The target is a bacterial DUF4145 domain-containing protein.

Target sequence: MPDEKETISITEFLETCPPSQAFLISDLTQWLSLSTRSFQAVNTPPLQLHCTHEQCNGTRFFRCISGATALDSGESKDIFLNYRCANCLTTTKSFALKAIADEKNHSGALQKYGEYPPYGPPTSPKLMKLIGPDRELFLKGRRCENQGLGVGAFVYYRRVIENQKNRILSEIKKVLETLKAPDTAIEAINNAINETQFSKSMDIAEPTIPEALFINGHNPLKLVYRALSDGIHNHSDEHCLGQASSIRIVLGELADRLAQSLKDEAELTHALNRLLNPN

Starting minibinder sequence: SPPATQRMQQLLMMAQYIANEAYEAGGVFSEEDKDDVREILTFLGRDYAGEDLDVDRALEKLTPRQVQQMHPDTASDEEFADMLLAWVRRNA

Predicted structure:
């Protein structure tokens, strides 16, 4: 046998597993008992999921709001579970599942037919703002990534970045201006914005990236450009998926750092203005 | 979580299940259903609310459809428990 499948908890399955694959579940059911009756039901533990609601925008507990679903030993059933954010009480997460209970214990198998919102990590609001008018193209890349279609994901993200090069560079320029970067750096970023060839533009822009935007000591523009230059030729779908996911994560972190850098400087400026002009 | 909180969640799941089955079977609780629902309501009164409620009188009036209406798809465990207890208090 090449690999032995791991058994995971129903919590891990619901929180993290992709659709279309069957997984072995250690705690699929529990026994519920009263004085006169007992039955086996699907476990519906609280889940930690990202809530996109304005009041939350972060990891929150979601609780199941579906009723009990009986599932006897050896039974196979299609089930539908609804979860709701316990913080805002508005955002929901739904799962359409195939459940197969084992004959002798509380384990079994689960497969997601689908879920809504769709499987995949949430997209940073700052990233969505950064890529602007190519939101739809980016979401096509996300759908590819969420389904394991690595070549598709990579190509869509590449097109978004190439199309929105000047939008990205303009945000970097704003940060350079707030940090009072030398005129030479401002001139370089302007030259990169004016350059029409993507590769030349990146070469010009890369040295201008301030350390405040570095991620774990690495230049994010350099990392993204290097990954994009690697391309799809002679690469597996799995390789392209890894590259696409990494590009998305790095861009998301860059977008967050851009927003934070501009916010921090605005707050400092406001504080200084109040102290210098107490009127 | 504390054992009492976990038990409450289990019992609320069972209350909804019993009500759904009884509704499909004819819209009335059987005597066995009533025994089970009594156990659930007694637990909620004593262990969740800290009250010694007269569940038997209220239970004579409670229907499966009413329990279903107290747990719409969007209700939390706490909301469901509160609605059941409020109904019991009104009908005890």
């Amino acid at each position: 046998m090449p690999d032995e499948k791991e058994t995971i908890s129903i919590t891990e399955f619901l929180e993290t597993c992709p659709p279309s694959q069957a997984f072995l579940i250690s705690d699929l059911t529990q026994w519920l008992s009263l004085s006169t009756r007992s039955f086996q039901a699907v476990n519906t533990p609280p889940l930690q999921l990202h809530c996109t609601h304005e009041q939350c925008n972060g990891t929150r507990f979601f609780r199941c709001i579906s009723g009990a679903t009986a599932l006897d030993s050896g039974e196979s059933k299609d089930i539908f579970l609804n979860y709701r954010c316990a913080n805002c009480l508005t955002t929901t997460k739904s799962f359409a599942l195939k459940a197969i209970a084992d004959e002798k214990n509380h384990s079994g198998a689960l497969q997601k037919y689908g879920e809504y919102p769709p499987y995949g990590p949430p997209t940073s609001p700052k990233l969505m703002k950064l890529i602007g008018p190519d939101r739809e193209l980016f979401l096509k890349g996300r759908r590819c990534e969420n389904q394991g279609l690595g070549v598709g994901a990579f190509v869509y993200y590449r097109r978004v970045i190439e199309n929105q090069k000047n939008r990205i560079l303009s945000e970097i320029k704003k940060v350079l201006e707030t940090l009072k970067a030398p005129d030479t750096a401002i001139e370089a970023i302007n030259n990169a914005i004016n350059e029409t060839q993507f590769s030349k533009s990146m070469d010009i822009a890369e040295p201008t990236i301030p350390e405040a935007l570095f991620i774990n000591g690495h230049n994010p523009l350099k990392l993204v450009y290097r990954a994009l230059s690697d391309g799809i030729h002679n690469h597996s779908d799995e390789h392209c998926l890894g590259q696409a996911s990494s590009i998305r994560i790095v861009l998301g972190e860059l977008a967050d750092r851009l927003a934070q850098s501009l916010k921090d400087e605005a707050e400092l400026t406001h504080a200084l203005n109040r102290l210098l002009n107490p009127n | 979580s504390p054992p009492a909180t976990q038990r409450m969640q289990q019992l609320l799941m069972m209350a909804q299940y019993i009500a759904n089955e009884a509704y499909e079977a004819g819209g009335v609780f059987s005597e066995e259903d009533k025994d089970d629902v009594r156990e659930i309501l007694t637990f909620l009164g004593r262990d969740y609310a800290g009250e010694d409620l007269d569940v038997d009188r209220a239970l004579e009036k409670l229907t499966p459809r009413q329990v279903q209406q107290m747990h719409p798809d969007t209700a939390s465990d706490e909301e469901f428990a509160d609605m059941l207890l409020a109904w019991v208090r009104r009908n005890a």

All structures and binding outcomes here are computed predictions, with no experimental measurements behind them.

The first step is Q10Y, in binder helix 1, where Gln10 hydrogen-bonds to the target's Gln30 and rests against its Leu32. The edit is predicted to leave the binder holding the target less tightly. The variant cannot be placed reliably, so its contacts are unknown, but a bulky ring may be a poor substitute for the flexible amide. The starting sequence remains the working design.

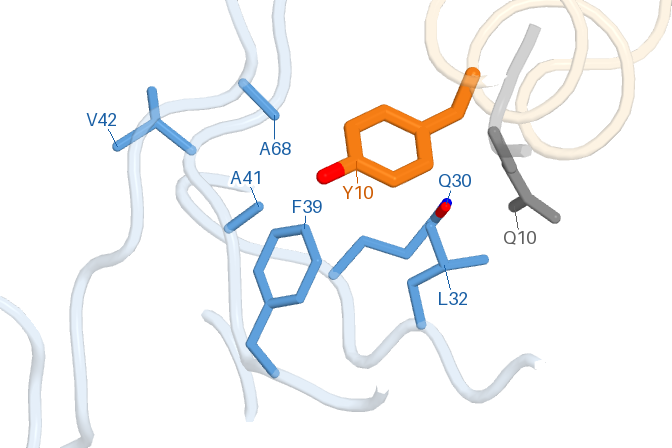
Q10Y near target Gln30, Leu32 and Phe39, with the old side chain gray, the new one orange and target residues blue. The close-ups each come from a single predicted structure, whose polar contacts are dashed; only those that persist from model to model count as bonds in the text.

D33Q, in helix 2, replaces an aspartate that forms a salt bridge with the target's Arg37. The prediction is about neutral for binding, and the edit is not kept. This charge pair may be dispensable, although the variant's placement is too uncertain to show what glutamine does.

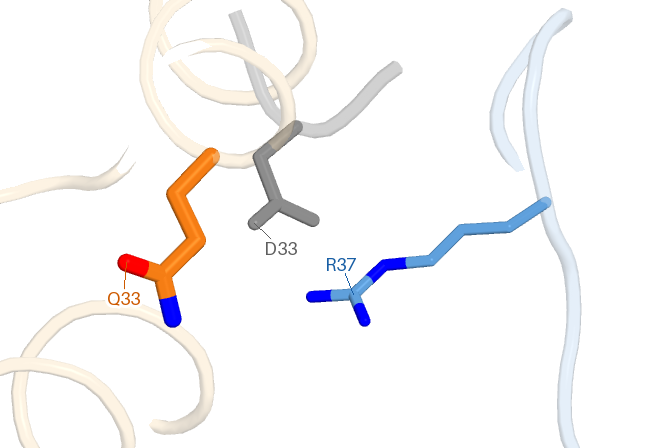
D33Q beside target Arg37.

M13I/Y17P changes two helix 1 residues: Met13 lies against the target's Leu32 and Ala68, and Tyr17 against its Phe39. Versus the working design, this variant is predicted to be the weaker binder, and it is dropped. No dependable binding geometry emerges. Proline could disrupt the helix and branched isoleucine could fit poorly, but their effects cannot be separated.

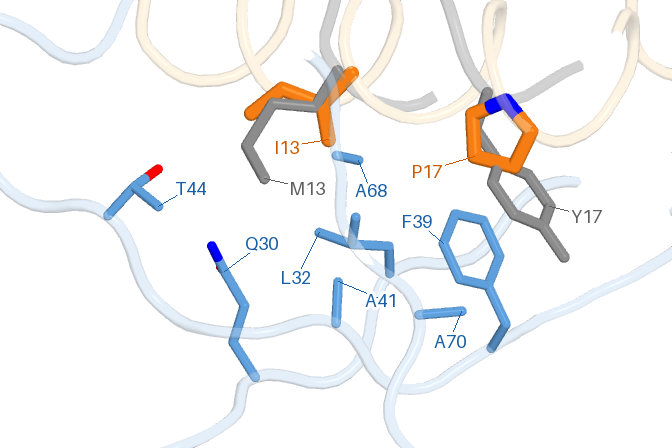
M13I/Y17P near target Leu32, Phe39 and Ala68.

H71F, in helix 4, replaces a histidine that only grazes the target's Ile65. One would expect the variant to bind far more tightly, and it becomes the working design. Phe71 settles against target Arg63, Cys64 and Ile65, and its backbone hydrogen-bonds to Arg63. In the following binder loop, Thr74 and Ser76 gain hydrogen bonds to that arginine, and Ala75 meets target Ala86. The nonpolar ring probably suits this patch better than histidine and helps seat the loop.

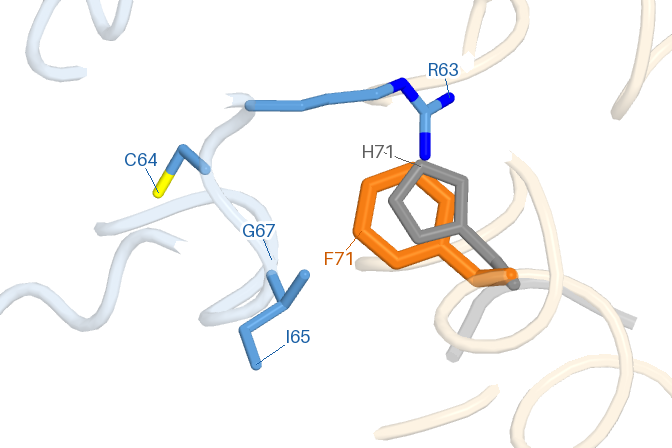
H71F near target Arg63, Cys64 and Ile65, with the old binder superimposed on the new pose.

In R57A/A75G, Arg57 of helix 3 has no lasting contact with the target, while Ala75 sits against target Ala86. The pair is predicted to leave binding about as tight, and is not kept. Ala57 stays off the interface, and Gly75 only brushes target Arg63, Ala86 and Leu89, suggesting that the methyl group at 75 contributes little.

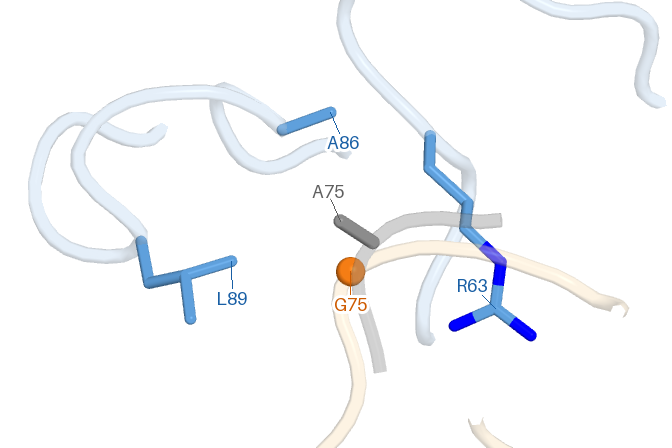
A75G near target Arg63, Ala86 and Leu89.

F80H, in helix 5, alters a residue in only marginal contact with the target's Arg63. The prediction is a large loss of binding, and the edit is rejected. His80 does not engage the target. Binder Phe71 loses target Arg63 and Cys64, and binder Leu11 loses target Leu34, although the backbones of binder Asp73 and Ala75 gain hydrogen bonds to target Arg84. These scattered changes suggest that Phe80 supports the binder's shape in a way the smaller, more polar ring cannot.

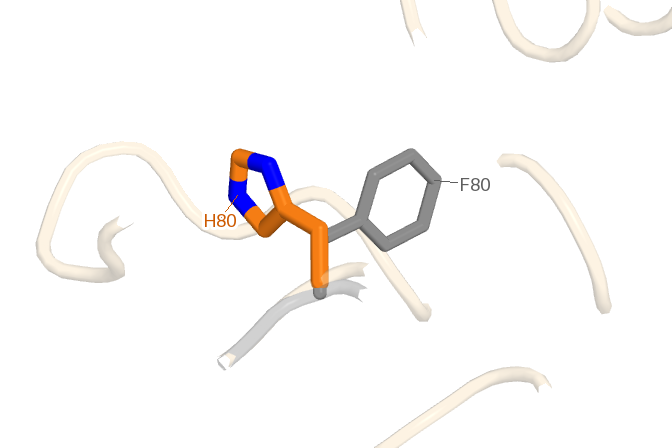
F80H, with the old binder superimposed on the new pose and no target residue near enough to draw.

Y17T/D33Q replaces Tyr17, now against the target's Phe39 and Ala68, and Asp33, paired with its Arg37. Versus the working design, this is predicted to be a roughly equal binder, and it is set aside. Thr17 nestles against target Ala68 and hydrogen-bonds to its backbone, while Gln33 leaves the interface. Binder Glu21 gains a salt bridge to target Arg37, binder Gln16 bonds to the backbone of target Ile65, and binder Leu11 loses target Leu34. Gains and losses may cancel.

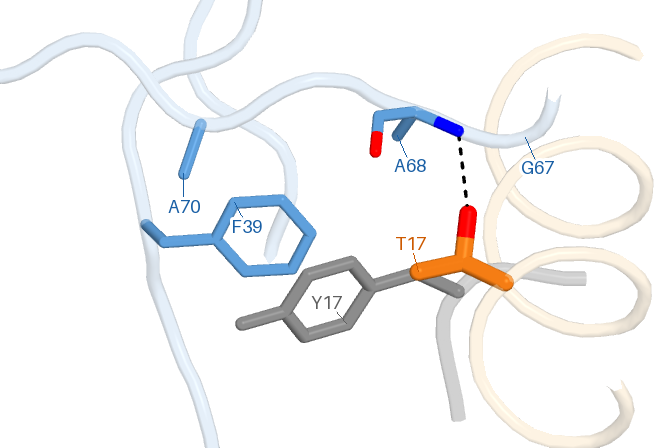
Y17T near target Phe39, Gly67 and Ala68.

E79Q/F80Y changes neighbors in helix 5: Glu79 makes no persistent target contact, and Phe80 grazes the target's Arg63. One would expect about the same binding, and the working design stands. Gln79 stays clear of the target, Tyr80 keeps the light touch, and binder Thr74 adds a backbone hydrogen bond to target Arg63. Tyrosine probably preserves the support given by the six-membered ring.

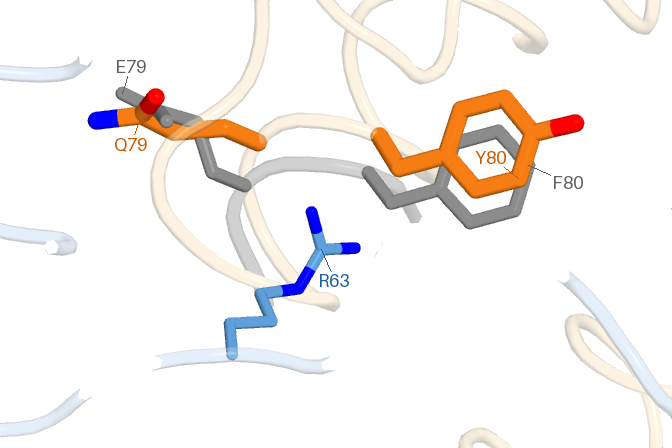
E79Q/F80Y near target Arg63.

Q9S shortens a helix 1 residue that does not consistently reach the target. Predicted binding is essentially unchanged, and the edit is not adopted. Ser9 also stays off the interface, which likely explains the tolerance. Binder Phe71 loses target Cys64 without evident cost.

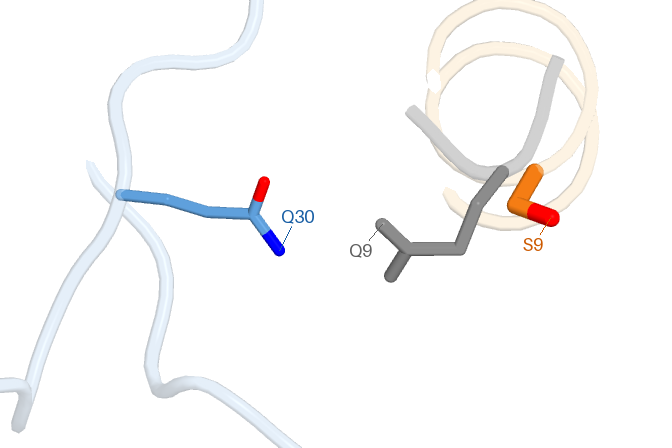
Q9S near target Gln30.

The next step tests F80Y alone, again at the residue that skims the target's Arg63. The prediction is roughly neutral, so phenylalanine stays. Tyr80 makes the same slight contact, and its hydroxyl appears to be accommodated without adding anything.

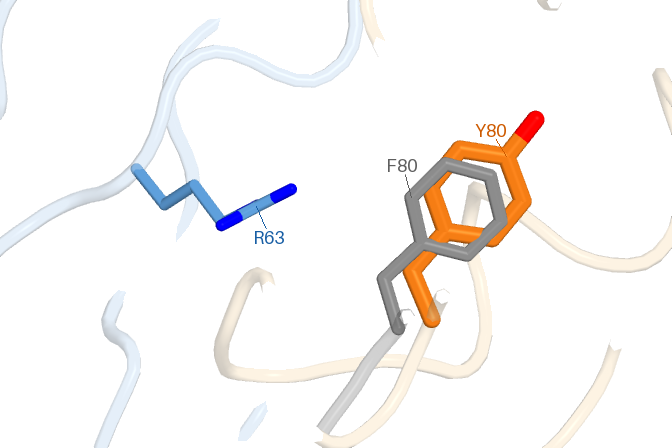
F80Y beside target Arg63.

F80V puts a small branched side chain at this same lightly contacting position. Versus the working design, the variant is predicted to be a much weaker binder, and it is discarded. It has no reliable placement on the target. With histidine and valine both costly and tyrosine tolerated, position 80 seems to need a large, mostly nonpolar ring, perhaps for packing within the binder; target contacts alone do not explain the effect.

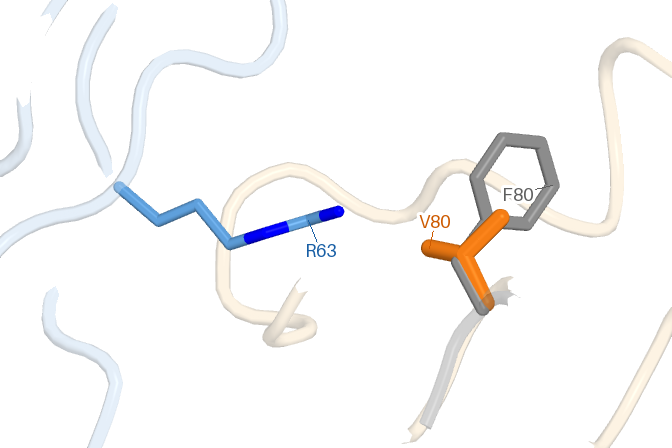
F80V near target Arg63, with the variant superimposed on the earlier design's pose.

D36S, in helix 2, replaces an aspartate that lies against the target's Leu34 and Arg37, hydrogen-bonds to its Thr36 and forms a salt bridge with Arg37. One would expect the variant to bind about as tightly, and it is not carried forward. Ser36 hydrogen-bonds to target Thr36 and Arg37, and binder Glu32 comes to rest against that arginine. A small polar group apparently suffices without the charge.

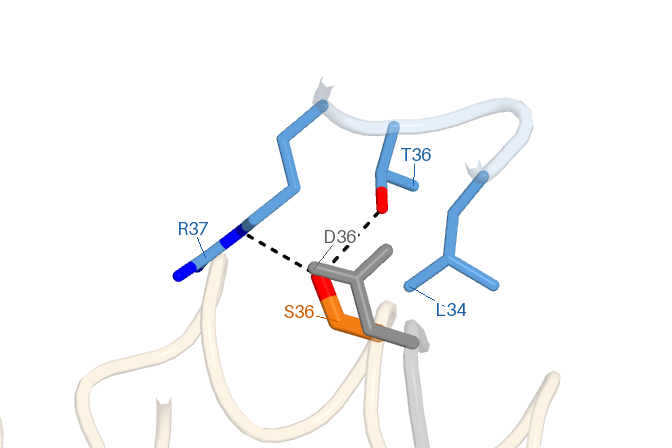
D36S among target Leu34, Thr36 and Arg37.

P72Y, in helix 4, replaces a proline whose backbone hydrogen-bonds to the target's Arg84. The edit is predicted to tighten binding greatly and joins the working design. Tyr72 keeps that bond and also lies against Arg84, and binder Thr74 gains a backbone bond to target Arg63. Binder Asp36 loses its packing with target Arg37, and binder Phe71 loses target Cys64. Aromatic rings pair well with arginine, which may explain the gain, though removing proline could also relax the backbone.

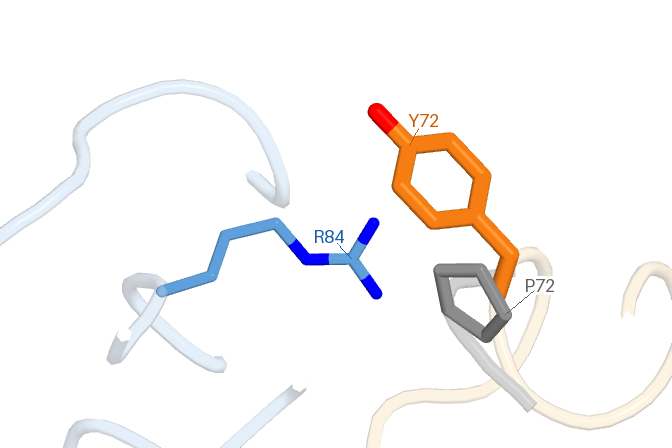
P72Y beside target Arg84.

Q6K/Y17T changes helix 1 at Gln6, which has no regular target partner, and Tyr17, which contacts the target's Phe39 and Ala68. The prediction is a gain in binding, and both edits enter the working design. Lys6 just reaches target Gln30, while Thr17 again touches target Ala68 and bonds to its backbone. Packing is lost between binder Met13 and target Leu32, binder Met14 and target Phe39, and binder Tyr72 and target Arg84. The threonine's hydrogen bond may help, but Y17T was neutral alongside D33Q, and neither edit here is tested alone.

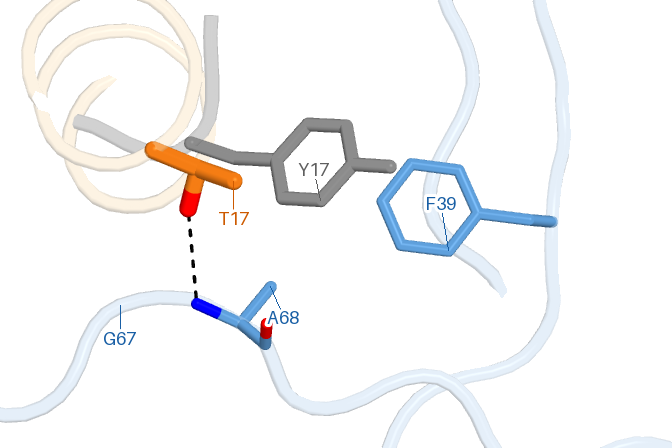
Y17T near target Phe39, Gly67 and Ala68.

M14A trims a helix 1 side chain that spans the target's Leu32, Ser33, Leu34 and Arg37. Versus the working design, the variant is predicted to be the weaker binder, so methionine stays. Ala14 reaches only Leu32. Binder Gln10 loses target Gln30 and Leu32, and binder Leu11 loses target Leu34. New contacts from binder Met13 to target Gln30 and Leu32, and from binder Gln16 to target Gly67, apparently cannot replace the long nonpolar side chain.

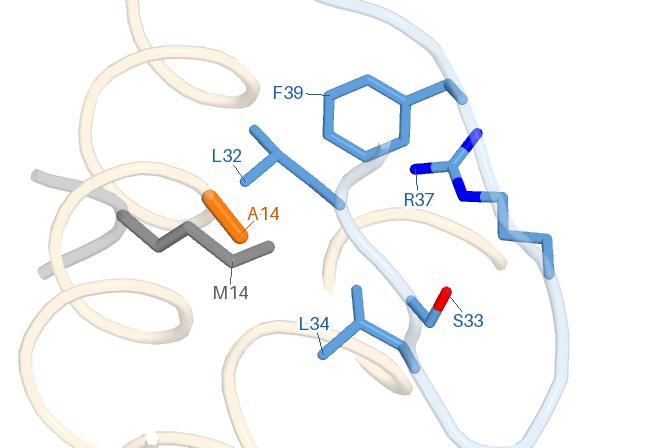
M14A near target Leu32, Ser33, Leu34, Arg37 and Phe39.

D36P replaces the aspartate that touches the target's Leu34, hydrogen-bonds to its Thr36 and pairs with its Arg37. One would expect weaker binding, and the edit is rejected. Pro36 only skims these residues, and binder Met14 loses target Arg37, although binder Met13 regains target Leu32. Since serine was tolerated, the likely cause is lost hydrogen bonding or a distorted helix 2, rather than lost charge.

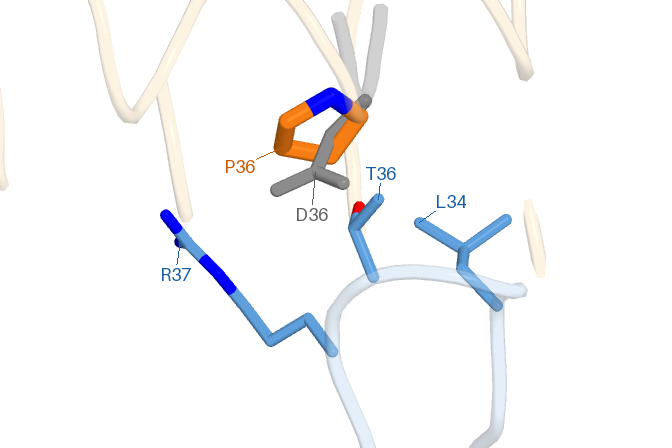
D36P among target Leu34, Thr36 and Arg37.

The best design overall carries Q6K/Y17T/H71F/P72Y. It has a confidently modelled interface and is predicted to bind far more tightly than the start.

Final sequence: SPPATKRMQQLLMMAQTIANEAYEAGGVFSEEDKDDVREILTFLGRDYAGEDLDVDRALEKLTPRQVQQMFYDTASDEEFADMLLAWVRRNA

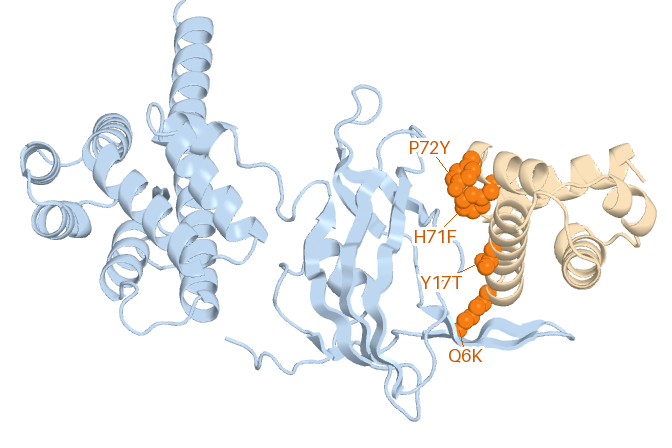
The final complex, with the target pale blue, the binder pale orange and side chains that differ from the start as orange spheres.

The predictions favor a binder that covers two areas of this target. Along target residues 30 to 37, they favor glutamine at binder position 10, a long nonpolar side chain at 14, and nonpolar Leu11 and Ile40 against target Leu34. Binder position 36 suits a small hydrogen-bonding residue facing target Thr36 and Arg37. Binder Arg7 and Glu39 add hydrogen bonds to target Ser33 and Ser35, respectively, though neither was varied.

Around target Arg63, Ile65 and Arg84, the largest predicted gains come from phenylalanine at binder position 71 and tyrosine at 72, with the following loop bonding to both arginines through its backbone. Position 80 favors phenylalanine or tyrosine despite its slight contact. Threonine at 17 suits target Ala68, but its benefit is seen only together with Lys6. The predictions disfavor tyrosine at 10, alanine at 14, histidine or valine at 80, proline at 36 and the M13I/Y17P pair.